Shaping a nanobody against a GAF domain

The site poses a mixed chemical problem: its helices expose oily side chains among charged ones, so a binder must cover the former without burying the latter unpaired. The target is a GAF domain-containing protein from Bacteroidota, and the binder is a nanobody. All structures and outcomes here come from a structure prediction model, and no binding was measured.

Target sequence: MEGEEDMVANMANISAIIKEMFGFHWVGFYLVKGNELVLGPFQGPVACTRIKFGKGVCGSSWERKETIIVDDIDKFPGHIVCSPLSKSEIVVPIVADGEVIAVLDIDSENYGEFDGEDRGFLEEISRIIVKRE

Starting nanobody: EVQLVESGGGLVQPGGSLRLSCAASDYDFSRYTIGWYRQAPGKGREFVAAIGFEGTTFYADSVKGRFTISRDNSKNTVYLQMNSLRAEDTAVYYCAAVDGLSPSKMYWGQGTQVTVSS

Predicted complex (target, then binder):
Amino acid sequence: MEGEEDMVANMANISAIIKEMFGFHWVGFYLVKGNELVLGPFQGPVACTRIKFGKGVCGSSWERKETIIVDDIDKFPGHIVCSPLSKSEIVVPIVADGEVIAVLDIDSENYGEFDGEDRGFLEEISRIIVKRE
Amino acid sequence: EVQLVESGGGLVQPGGSLRLSCAASDYDFSRYTIGWYRQAPGKGREFVAAIGFEGTTFYADSVKGRFTISRDNSKNTVYLQMNSLRAEDTAVYYCAAVDGLSPSKMYWGQGTQVTVSS
């Protein structure tokens, strides 16, 4: 089966598709480079360019290798403010060969936007990034 | 190029049910993520439900518990079962498709009218 092979191109289109489908405030990827997450393709307002391992929701998702849902980001210990309008967040780690290579980060202006259904669907979509055949 | 055709719309009383179908022309429909959207007169297009290529479903809060999305890959068809219909569900319903293995374009159908009225 043939398709787009470039990871960054797929991340860009997936960010756009998620934004179009759901209208979330911010949808994008951060890429693991050394001990930092570096801003990759995204849709939405200007964002932080670098996030340290274990810091904020994105850094915590990277460290824990698990999806993190935050109903109220002001109550998340160590939250890093990149956008003042963000109220809730979901971060999905992108795992290749047992290692996190990126995270999918989605912010909402509403509290409690994300739940297990969002998690399941977004985790399915994120697997497009690492699918190879 | 994927062609999408919606069907199953119509006039129904409040509390009633309809089943929409979205049929696709693509040889390998099973790899697509399919969504349903709706647009009421004078309003923007609104997400309703989606089903992924691995079968994971997702619903807008306004339809949870009333609508069920499903797919039959042997028929290249996705269904939206709409129960307990309300006046606010009145809209043109569109299906949309994205190749779940190589997302490069979002394909849209022509739409089917659903009217919920006494």

Numbering runs sequentially along each chain, not by an antibody scheme. Each round is compared with the parent, the best design up to that point.

What happens in round 1, with S to N at position 102 and S to R at position 104, both in CDR3?

Prediction: The pair is tolerated, and the parent stays. Position 102 still rests on the target's G3, and position 104 still only grazes its N13, so the larger polar side chains seem to find nothing new. The binder's T56 loses its packing against target E124.

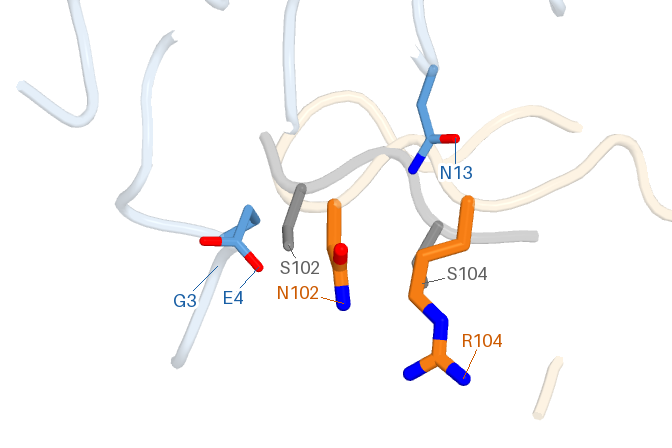
S to N at position 102 and S to R at position 104 near target G3, E4 and N13, with old side chains gray, new ones orange and target residues blue. These views use one predicted model apiece and draw its polar contacts as dashes; some don't hold up in repeat predictions, and the text doesn't count them.

Round 2 puts a larger ring in CDR3, P to Y at position 103. What follows?

Prediction: Binding is essentially unchanged in the model, and proline stays. Both residues meet the target's I128. Tyrosine adds I14 and I17 but gives up the backbone hydrogen bond to N13, so gain and loss may cancel.

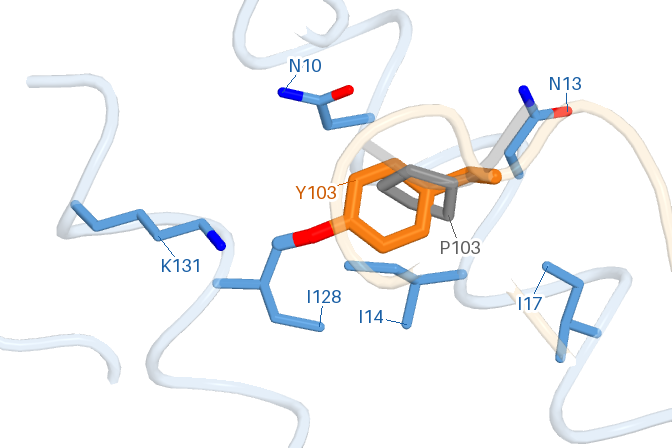
P to Y at position 103, with target N13, I14, I17 and I128.

How does S to I at position 104 fare in round 3?

Prediction: It draws level with the parent and is not kept. Like serine and arginine, isoleucine merely brushes the target's N13, suggesting that this position contributes little.

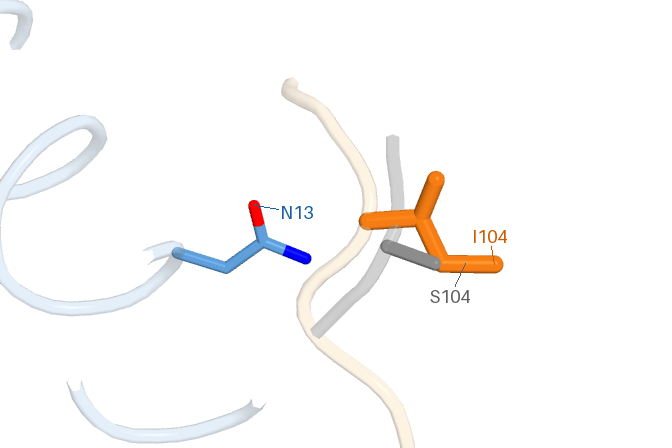
S to I at position 104 beside target N13.

What comes of round 4, G to H at position 52 with F to L at position 58, both in CDR2?

Prediction: The variant falls far behind, and the model cannot place it reliably. In the parent, G52 lies just off the target's F121 and E124, while F58 covers F22, E117, D118 and F121. Histidine may crowd the helix, but either mutation could be responsible.

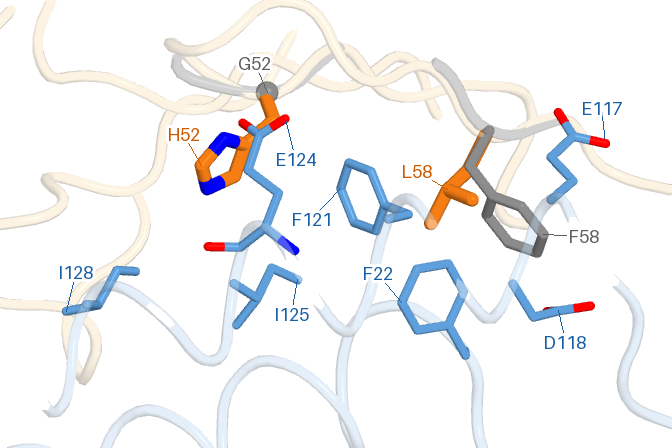
G to H at position 52 and F to L at position 58, laid onto the parent's pose near target F22, E117, F121 and E124.

Round 5 combines G to N at position 52 with S to T at position 102. What is the effect?

Prediction: Predicted binding is much weaker, again with no trustworthy placement. The parent's S102 sits on the target's G3, and threonine adds only a methyl group. Suspicion falls on position 52, shared with round 4, though it is not isolated.

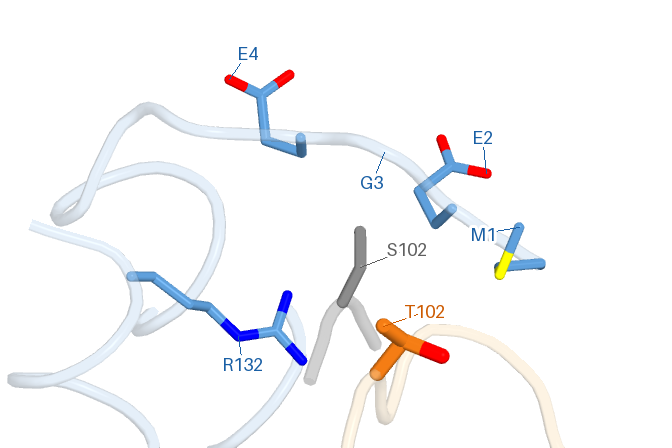
S to T at position 102, with target E2, G3, E4 and R132.

In round 6, what does R to I at position 31 do in CDR1?

Prediction: The mutation is damaging in the model, and is dropped. Arginine skims the target's M1, while isoleucine makes no consistent contact. So faint a touch does not explain the decline.

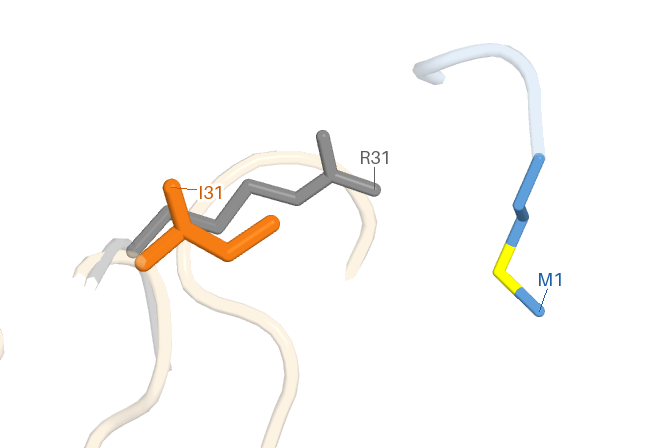
R to I at position 31 near target M1.

What about round 7, G to F at position 100 in CDR3?

Prediction: It comes out ahead and becomes the parent. Glycine scarcely reaches the target's I128, whereas phenylalanine nestles against I14, I17, I125 and I128. The ring probably fills a hydrophobic hollow between helices and shields it from water. The binder's L101 gains contact with target I128, and P103 with N10, although T56 loses its packing and backbone hydrogen bond to E124.

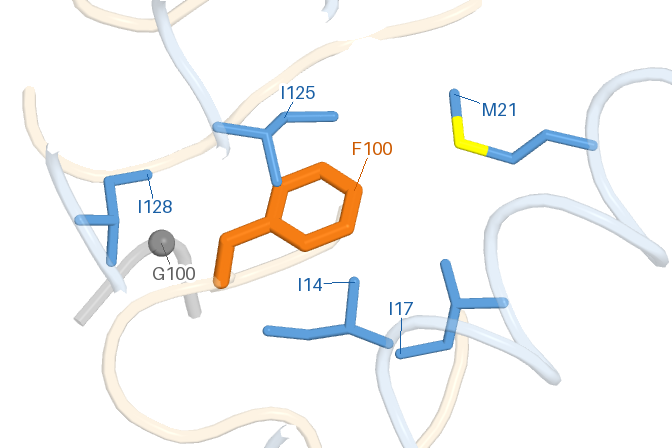
G to F at position 100 among target I14, I17, M21, I125 and I128.

Round 8 makes M to T at position 106, also in CDR3. How does it compare?

Prediction: It comes out behind the parent. Methionine lies across the target's I17, E20 and M21, but threonine only grazes E20, probably too short and polar to cover this patch. The binder's P103 also loses contact with target I14 and its backbone hydrogen bond to N13.

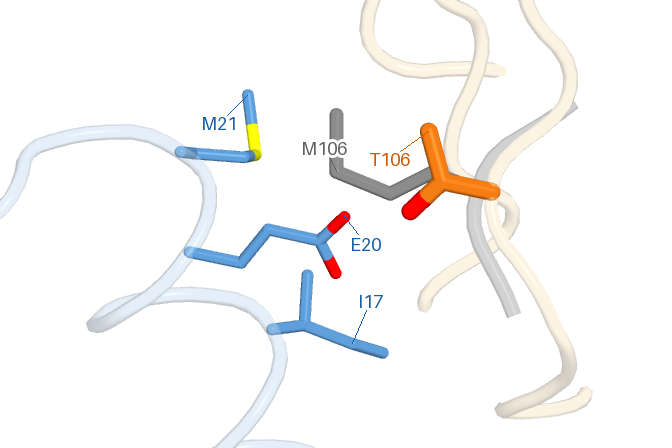
M to T at position 106, with target I17, E20 and M21.

What results in round 9 from G to L at position 52 with S to T at position 102?

Prediction: Modelled binding is weaker, so neither is kept. T102 settles on the target's G3, and L52 and F100 now meet its F121. However, the binder's T33 and A50 lose that ring, and F53 loses its backbone hydrogen bond to target E124. Leucine may wedge the surfaces apart, though threonine's share is unknown.

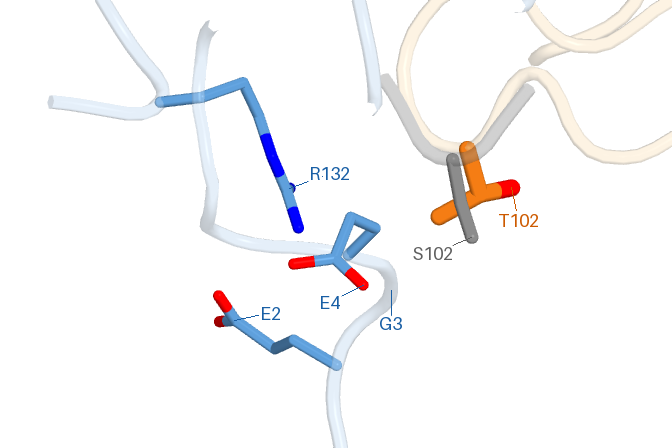
S to T at position 102 near target E2, G3, E4 and R132.

How does CDR2 respond in round 10 to F to I at position 53 and T to F at position 56?

Prediction: The pair is tolerated, without replacing the parent. I53 keeps the contacts with target E124 and I128, and the backbone hydrogen bond to E124, which needs no particular side chain. F56 still covers the target's G120 and F121, and trades threonine's hydrogen bond to E124 for packing, apparently an even exchange.

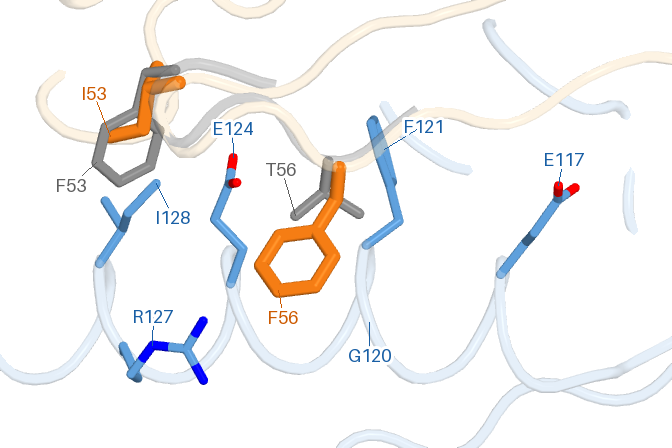
F to I at position 53 and T to F at position 56, with target G120, F121, E124 and I128.

Round 11 tries T to A at position 33, in CDR1, and G to A at position 52. Where does that lead?

Prediction: The variant trails the parent, and the nanobody shifts on the target. Position 33 moves from the target's F121 to M21. A52 and F53 now meet F121, while A50 slides to F22, and both F53 and E54 lose backbone hydrogen bonds to target E124. Even a methyl at position 52 may be too much, but shortening position 33 could also contribute.

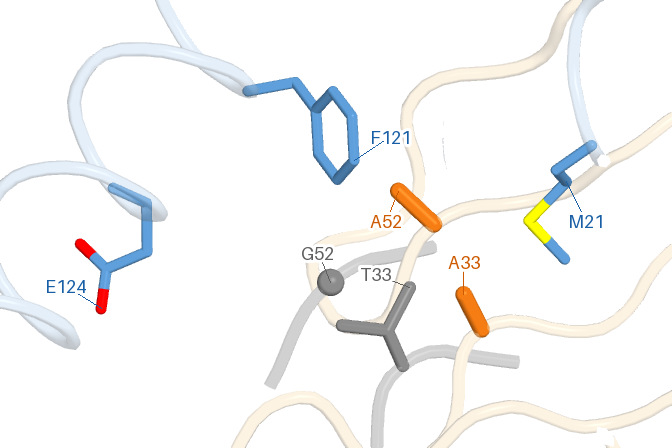
T to A at position 33 and G to A at position 52, with target M21, F121 and E124.

What does F to V at position 100 bring in round 12?

Prediction: Predicted binding is far weaker. Valine retains the target's I128 but loses I14, I17 and I125. Hydrophobicity alone seems insufficient without the reach to span the hollow.

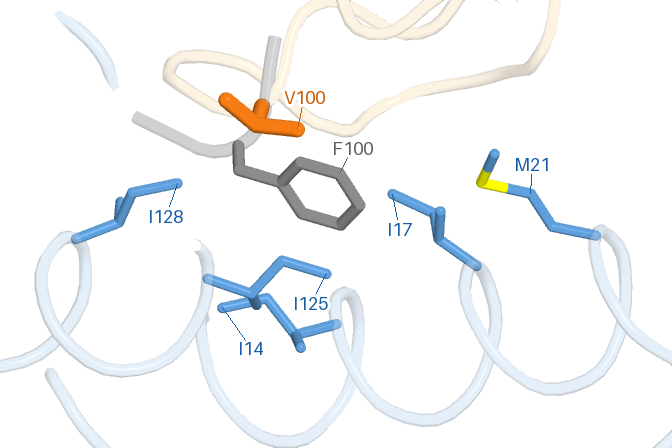
F to V at position 100 among target I14, I17, I125 and I128.

And round 13, with A to Y at position 50, in CDR2, and F to Y at position 100?

Prediction: Together they are severely damaging, and the model finds no dependable arrangement. The parent's small A50 sits against the target's F121, where tyrosine might not fit. Y100 would bring a hydroxyl toward the target's isoleucines. The two effects cannot be separated.

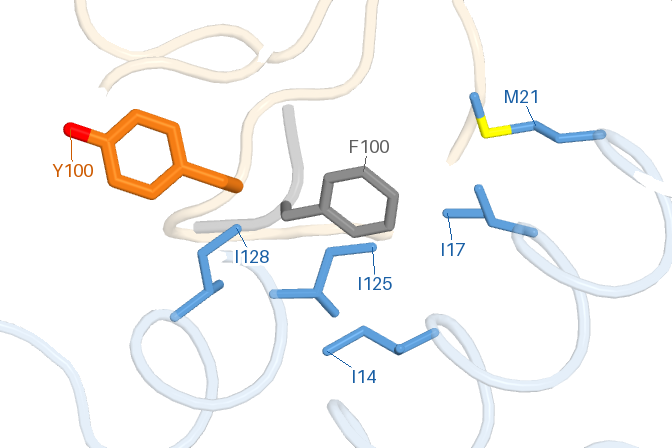
F to Y at position 100, with target I14, I17, I125 and I128.

Round 14 pairs I to N at position 51, in CDR2, with F to Y at position 100. What happens?

Prediction: The pair comes out behind. Y100 keeps phenylalanine's contacts with target I14, I17, I125 and I128, which points to Y50 as the likelier cause of the lost placement in round 13. Position 51 loses a faint touch on target F121. Burying the hydroxyl may be costly, or asparagine may unsettle the nanobody's core.

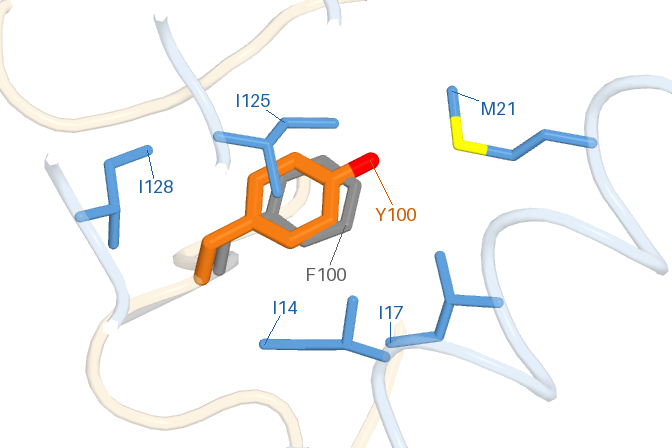
F to Y at position 100 beside target I14, I17, M21, I125 and I128.

What does round 15 show for I to L at position 51?

Prediction: The swap is neutral, and isoleucine stays. Leucine also loses the faint touch on target F121, so that contact appears dispensable.

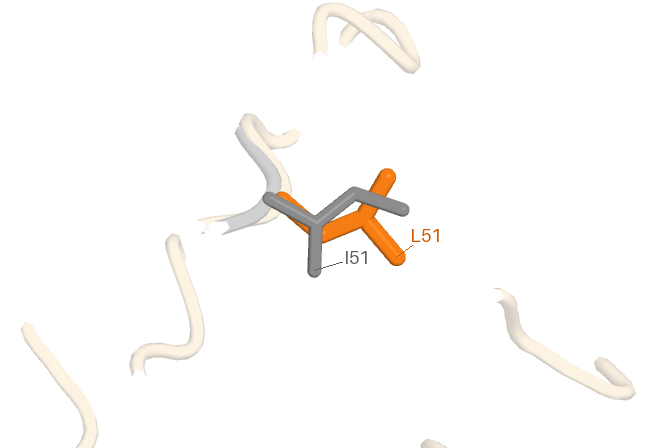
I to L at position 51, with no target residue close enough to draw.

How does R to Y at position 31 turn out in round 16?

Prediction: It ties with the parent and is set aside. Tyrosine, like isoleucine in round 6, loses the light contact with target M1, so contacts do not explain their different outcomes.

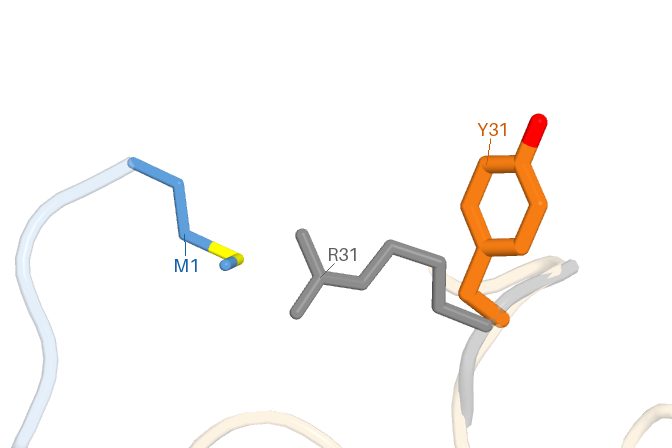
R to Y at position 31 near target M1.

Round 17 makes F to V at position 58 and Y to Q at position 59, in CDR2. What is the result?

Prediction: The pair is strongly advantageous in the model and becomes the parent. Valine keeps the target's F22, E117 and F121 while releasing D118. Position 59, formerly just brushing target E117, now makes a backbone hydrogen bond to it, and T56 regains its packing and backbone hydrogen bond to E124. A smaller residue at position 58 may let the strand sit closer, but neither mutation can be credited alone.

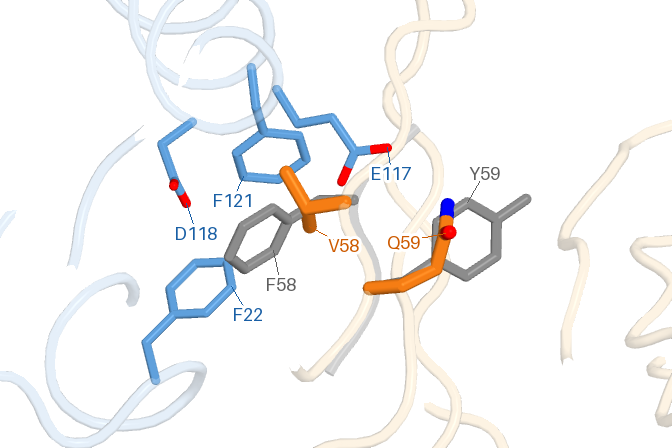
F to V at position 58 and Y to Q at position 59, with target F22, E117, D118 and F121.

The best design overall carries V58, Q59 and F100. It comes out far ahead of the start in the prediction, with a confidently modelled interface.

Final nanobody: EVQLVESGGGLVQPGGSLRLSCAASDYDFSRYTIGWYRQAPGKGREFVAAIGFEGTTVQADSVKGRFTISRDNSKNTVYLQMNSLRAEDTAVYYCAAVDFLSPSKMYWGQGTQVTVSS

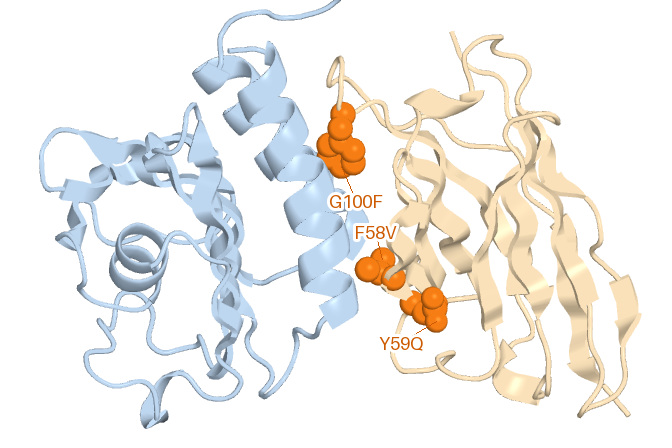
The final complex, with the target pale blue, the binder pale orange and side chains that differ from the start as orange spheres.

What does this target want from a binder?

The predictions favor a large nonpolar ring at binder position 100, facing the target's I14, I17, I18, M21, I125 and I128, and a long hydrophobic side chain at 106, over E20 and M21. The binder's framework Y37 and F47 cover target M21 and F22, while compact T33 and A50 meet F121. Valine at 58 is favored together with glutamine at 59.

Polar contacts border this core. The binder's CDR2 backbone makes hydrogen bonds to target E124 and E117, and its E54 and K64 form salt bridges with R127 and D115, respectively. Binder positions 53, 56, 103 and 104 appear more forgiving.

The predictions argue against short side chains at 100 and 106, and against isoleucine at 31. They also caution against replacing G52, adding bulk at 50, making 51 polar or using tyrosine at 100, although each of these was tried only alongside another mutation.